Scientist: Which surface of the target, a DUF1353 domain-containing protein from Pirellulaceae, does this nanobody cover?

Target: MYRKRLYQLATLLVANISALGCTPDSLPPVPNTGIGQFEGTVVAQWSDNGREMILQQPISFVDSANKRWDAPAGSVVDGASIPSVFWSAIGGPFEGKYRNASVVHDVYCEEMTEPWENVHQMFYEACRSGGVAEAQSKIMYYAVYHFGPRWQMVSEADAPAIDQQAGVSVRRDRQGRHMARYQPVPPTVEEVEQIAEFVSDEAPTADQMRQMDREQLHRRPRRSDVTRSPAEYGQQGQPQQLERRTGRNLQRNMPQR

Starting binder: EVQLLESGGGEVQPGGSLRLSCAASGFTFDKHPLSWYRQAPGKQREWVSTIYILGPTEYAESVKGRFTISRDNAKNTLYLQMSSLRAEDTAVYYCAAHGKLDPFVPISSEENVKYWGQGTLVTVKP

Computed backbone of the complex, before any changes:
Amino acid sequence: MYRKRLYQLATLLVANISALGCTPDSLPPVPNTGIGQFEGTVVAQWSDNGREMILQQPISFVDSANKRWDAPAGSVVDGASIPSVFWSAIGGPFEGKYRNASVVHDVYCEEMTEPWENVHQMFYEACRSGGVAEAQSKIMYYAVYHFGPRWQMVSEADAPAIDQQAGVSVRRDRQGRHMARYQPVPPTVEEVEQIAEFVSDEAPTADQMRQMDREQLHRRPRRSDVTRSPAEYGQQGQPQQLERRTGRNLQRNMPQR
Amino acid sequence: EVQLLESGGGEVQPGGSLRLSCAASGFTFDKHPLSWYRQAPGKQREWVSTIYILGPTEYAESVKGRFTISRDNAKNTLYLQMSSLRAEDTAVYYCAAHGKLDPFVPISSEENVKYWGQGTLVTVKP
């Protein structure tokens, strides 16, 4: 009943605005060029041990396809959906521009109510909507897609055998479904450096990031630390570099091979 | 044994510049986020700046635009380039290497610091 009346009222309001030929005095508060938008803010209480947040009010992400991703009040967030080595590499997931995206992502990784692929793809869009730079958002998307949690519904009959497999656990969801959860082996710092090189060198699409698995990543040639120090050539004022040079923002001291 | 040894401190006039260095040994330098902290006389130690493993940096508001943190992993050395120095920058400056980060503890907190240097004094004359 209310939905039909609200639809009619909304249709009439839109038609009236169009007939006046004027734009409203207030524009949307956030310009959105095809990325989603957050509703609400993170308000949370820390647990006594400081390792979890408990949301005190909801936060939602509405993606570019108008799908809602709701993190209700009472949700527990521990940051476990992103391997900790990425925090040391580029900064913590709950600091600054990552916070809203990381909270919504962590809640959906715990609840497992959506396909894991869709949850990690939502995280990529949510990072961009929160103002995370493109390259950093790609590194984080690669991180959760290849190293984040994965899950699948399994039969009650198969659950005990699956629960015994290395790297897999089976949990029940709120509907009593058995959800097998896979925990990929965490990346090394060297692998995180390779991911950053891949993103910097190739500016990959989301499809290309999904297709670049761990084995293919290892086959990529490492950027050599080829930039000569300015002191070496600057002693003569204007050194001419003969050696390989990378124009990217990765650490110059990364290990080779 | 782990060592972090600061150098480059000294006296400088207001508006001047100094470059601090921190030479590290005894641990895998390139696998740690690194920070500078400072302690003015009679005050609590405060965070100045951090550089993460892949190079992103963060700065305390009081030093943004004047200080630049950098690292040279080939030399196991952390740097702080200080410019436009002010009297309130007078402090003992400490090099720090962080251990495992906790996502709910700010990088500015000393809780995540695994290794500390001994400090180097910077004095900005009135």

Colleague: It covers a short helix around target S88 and a neighbouring hydrophobic patch including W46, M53 and F94. Numbering is sequential along each chain, without an antibody scheme. All structures and outcomes here are computed predictions, plausible but unmeasured.

Scientist: What does P33Y+Y52S+F104R do to the binder?

Colleague: Binder P33 rests on target S88, Y52 on S88 through G91, and F104 on the hydrophobic patch. Predicted affinity decreases sharply from the start, leaving no reliable pose. Lost aromatic packing may contribute, but the mutations cannot be separated.

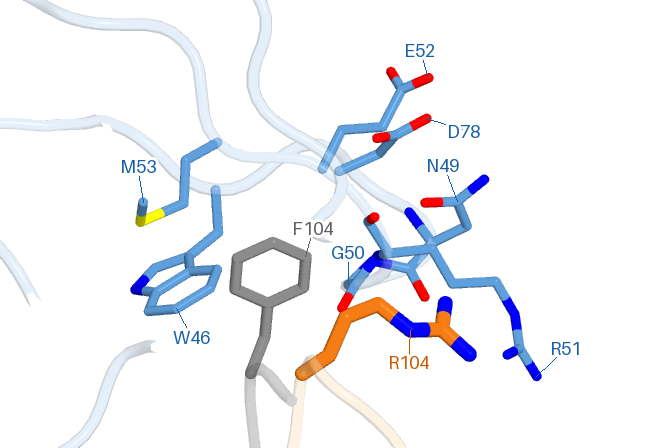
F104R near target W46, R51 and M53, with the old side chain gray, the new orange and target residues blue. Each close-up shows one of several predicted models, with close polar atoms joined by dashes; a bond that most other predictions lack is treated as absent in the text.

Scientist: And D102H, in CDR3?

Colleague: Binder D102 has no lasting target contact. The mutation is predicted to improve binding and gives the new running best. The pose shifts, H102 meets target R51, and binder P103 and F104 reach target G79. That added packing plausibly explains the gain.

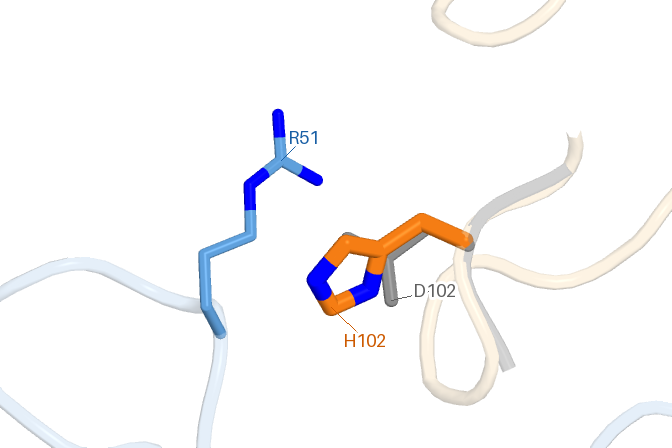
D102H beside target R51.

Scientist: What about adding G55N, in CDR2?

Colleague: Binder G55 only grazes target A89. The change is predicted to be neutral and is not kept. Despite a shifted pose, asparagine also just brushes A89, apparently adding little.

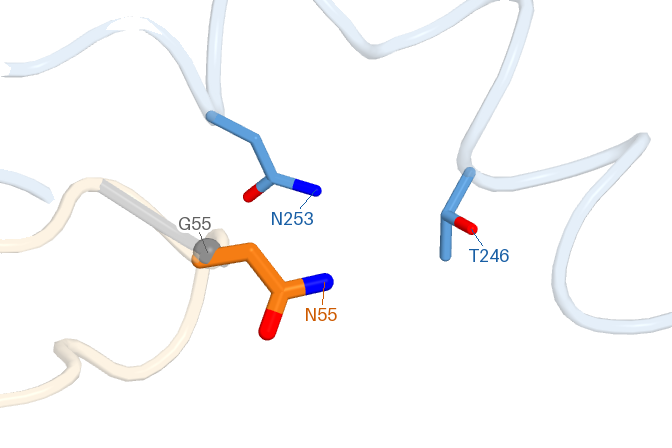
G55N with target T246 and N253.

Scientist: How does H32Y+G99D+H102D compare?

Colleague: Binder H32 has no steady partner, G99 skims target S88, and H102 lies against target R51. This variant is expected to be a weaker binder than the running best. Y32 and D99 gain nothing. In the altered pose, binder P56 reaches target Q136, but D102 loses R51, and neighbouring binder residues lose target V77 and G79. Undoing the histidine may be responsible, though it is not isolated here.

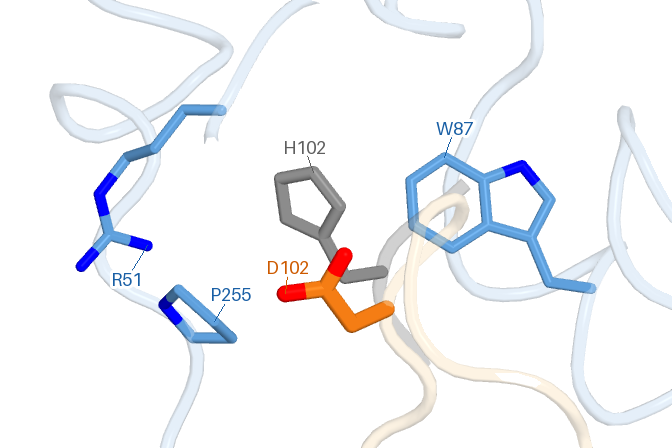
H102D with target R51 and W87.

Scientist: And P33H+Y52S+I53D?

Colleague: All three original residues touch target S88, and binder I53 forms backbone hydrogen bonds with S88 and A89. The predicted effect is strongly negative. No dependable pose emerges; perhaps removing a ring and introducing a charge spoils the close fit against the helix.

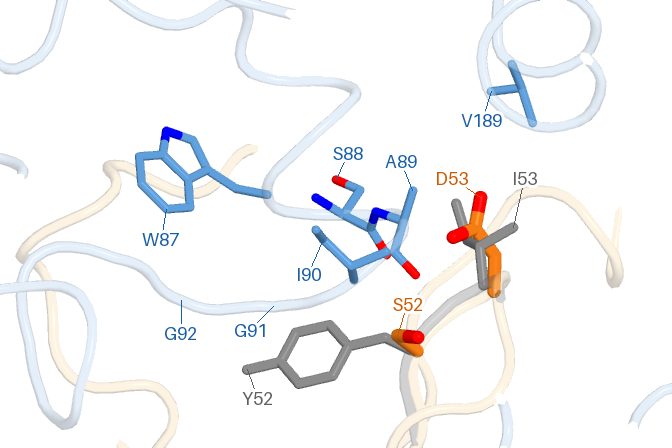
Y52S and I53D beside target S88, A89 and I90.

Scientist: What happens with L54V+G55K+S109R?

Colleague: Binder L54 bonds to the backbone of target A89 and contacts I90 and E193, while binder G55 and S109 touch little or nothing. The combination is predicted to impair binding severely, and its placement is unresolved. Shorter, branched valine might fit less well, although the added positive charges could also matter.

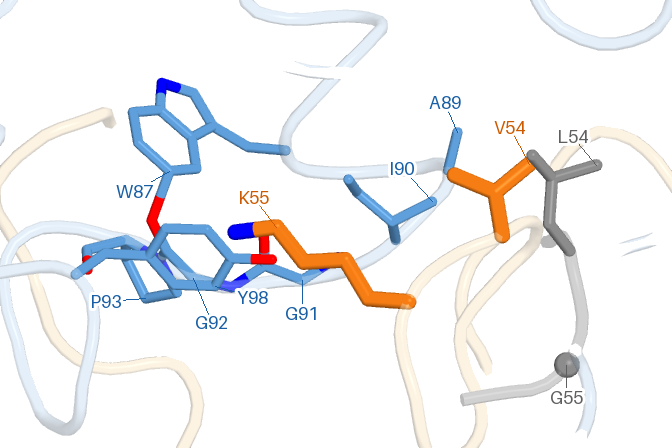
L54V and G55K near target A89, I90 and G91.

Scientist: What of P33H+F104Y+I107G?

Colleague: Binder P33 touches target S88, F104 nestles among target W46, M53 and F94, and I107 now lacks a steady partner. This is expected to be a much weaker binder, without a trustworthy pose. A hydroxyl may be unwelcome in the patch, or replacing proline and adding glycine may loosen the loops.

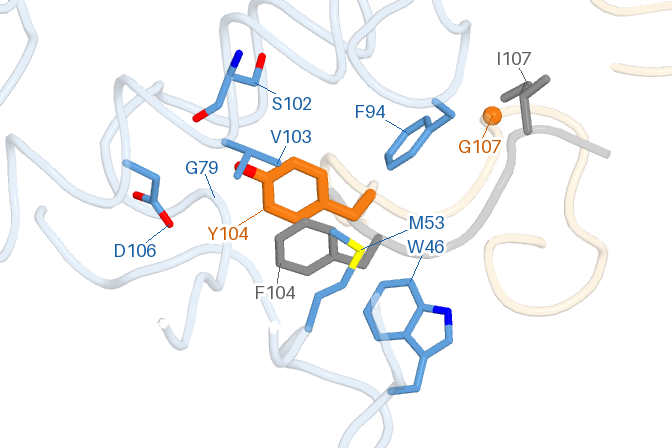
F104Y and I107G with target W46, M53 and F94.

Scientist: And K100Q+P103Y+P106Y?

Colleague: Binder K100 grazes target S84, P103 contacts G79, and P106 hardly reaches E95. Predicted affinity increases, so all three mutations join H102 in the running best. With the pose adjusted, Q100 hydrogen-bonds to target S84. Y103 fits among target V77, G79, W87, P93 and F94 and hydrogen-bonds to S102, while Y106 covers F94 and E95. Binder L101 gains a backbone hydrogen bond to target S88, though F104 loses G79. The rings probably fill space that proline leaves open, but no mutation earns sole credit.

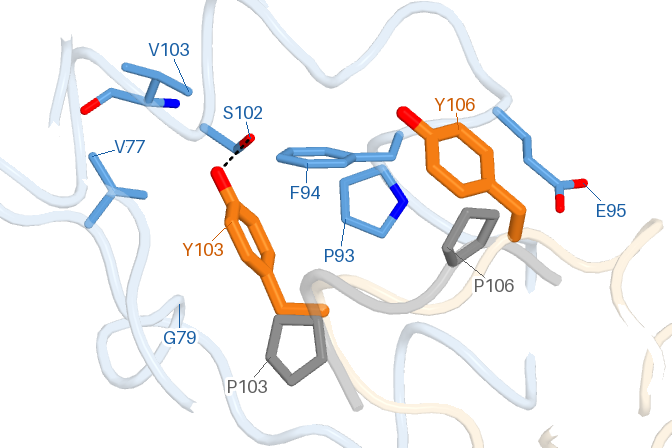
P103Y and P106Y with target P93, F94, E95 and S102.

Scientist: From there, what does P33H+Y52H+E58S do?

Colleague: Binder P33 sits on target S88, Y52 on I90 and G91, and E58 near the similarly charged E95. The set is predicted to be highly deleterious, with no clear binding position. Any relief of repulsion seems outweighed by disturbing the helix contacts.

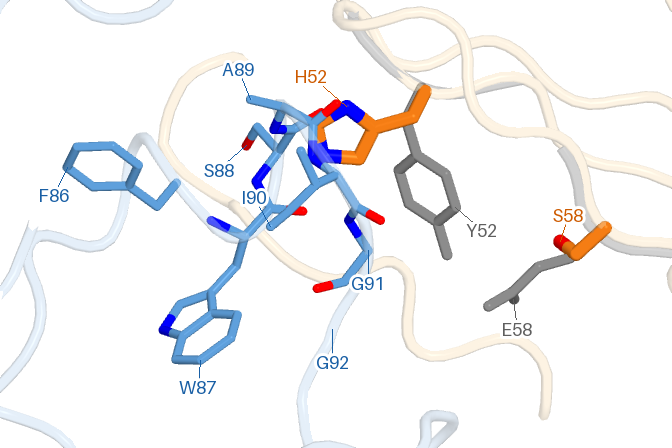
Y52H and E58S with target S88, I90 and G91.

Scientist: How about L54Q+Y103F+Y106H?

Colleague: Binder L54 lies between target I90 and A196, Y103 bonds to S102, and Y106 contacts F94 and E95. Predicted affinity decreases greatly, and the pose becomes uncertain. Phenylalanine lacks the hydroxyl for that bond, and glutamine brings polarity to a largely nonpolar contact; either might hurt, as might the histidine.

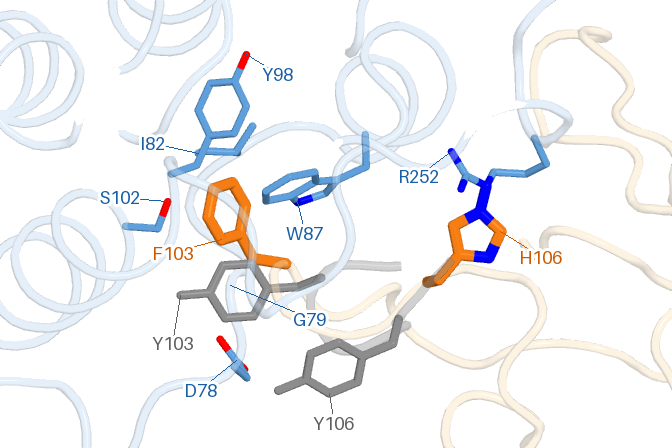
Y103F and Y106H with target G79, W87 and S102.

Scientist: And L101F alone?

Colleague: Binder L101 leans on target W87 and S88. The predicted effect is negative, so leucine stays. Phenylalanine keeps those partners and the backbone hydrogen bond in a shifted pose, so the contacts do not explain the loss.

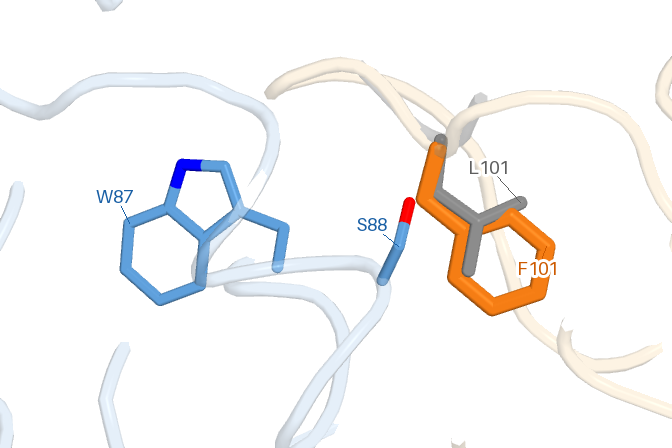
L101F beside target W87 and S88.

Scientist: What about L54Y alone?

Colleague: Binder L54 tucks against target A89, I90, E193 and A196. Tyrosine is predicted to impair binding drastically, leaving no credible pose. Its larger ring probably cannot fit between these helices.

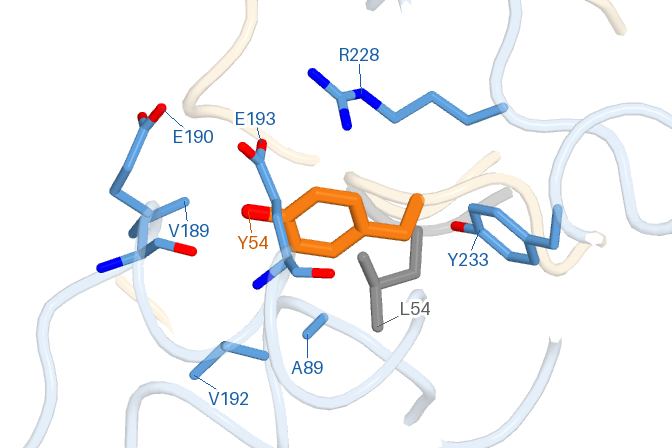
L54Y near target A89, V192 and E193.

Scientist: How does K31Y+H102D+Y106V fare?

Colleague: Binder K31 contacts target V189, H102 now merely brushes S84 and W87, and Y106 covers F94 and E95. This variant is expected to be a stronger binder and becomes the running best. Y31 retains V189, D102 grazes W87, and V106 meets target Y7. Binder I53 gains packing and a backbone hydrogen bond with target A89, and binder E58 no longer sits near target E95. These adjustments may explain the gain. Histidine, already away from target R51, may have become dispensable.

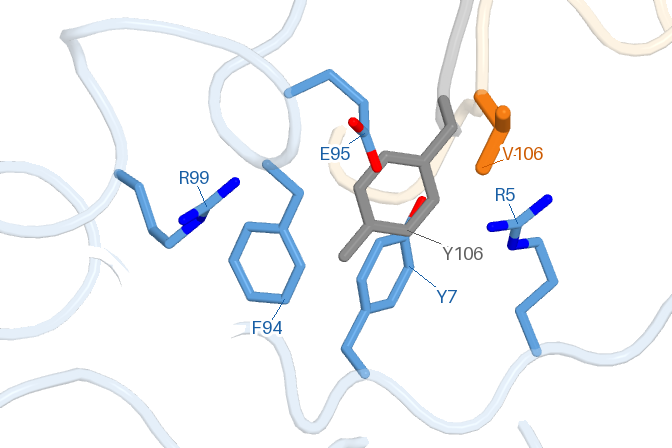
Y106V with target Y7, F94 and E95.

Scientist: And I51T+G55P+P56R?

Colleague: Binder I51 makes no persistent contact, G55 skims target A89, and P56 rests on I90. Together the mutations are predicted to be strongly deleterious. No reliable pose remains, possibly because moving the proline and losing a flexible glycine distorts CDR2.

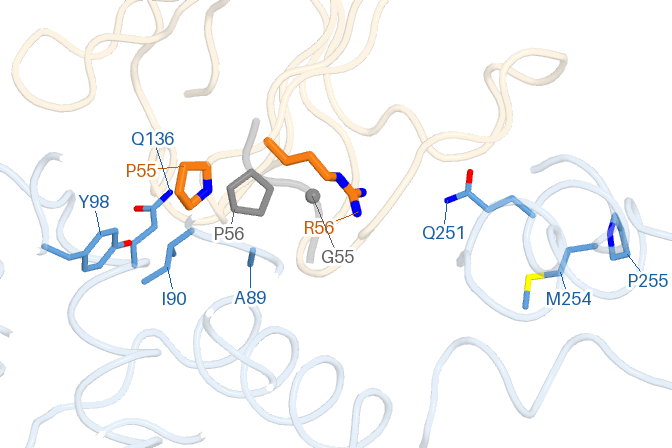
G55P and P56R with target A89, I90 and Q136.

Scientist: Which variant is best overall?

Colleague: The one carrying K31Y+K100Q+P103Y+P106V relative to the start, with position 102 back to aspartate. It is expected to be a much stronger binder than the starting design.

Its sequence: EVQLLESGGGEVQPGGSLRLSCAASGFTFDYHPLSWYRQAPGKQREWVSTIYILGPTEYAESVKGRFTISRDNAKNTLYLQMSSLRAEDTAVYYCAAHGQLDYFVVISSEENVKYWGQGTLVTVKP

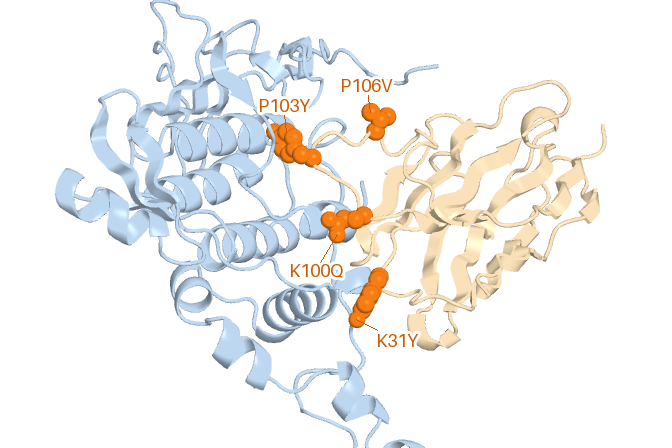
The whole final complex, with the target pale blue, the binder pale orange and side chains differing from the start as orange spheres.

Scientist: So what does this target want from a binder?

Colleague: The predictions favor a CDR2 fitted closely to the target's short helix, with backbone hydrogen bonds from binder I53 and L54 and packing from Y52, P56 and CDR1's P33. In CDR3 they favor leucine at 101, phenylalanine at 104 on the hydrophobic patch, and a tyrosine at 103 that both packs and bonds to target S102. Polar Q100, aromatic Y31 and small, nonpolar V106 complete the interface, although these, like Y103, are supported only in combinations. Histidine at 102 appears useful when it reaches target R51.

The clearest things to avoid are tyrosine at 54 and phenylalanine at 101. The predictions also disfavor combinations that replace P33, Y52 or F104, or that put charges at binder positions 53, 55 or 56.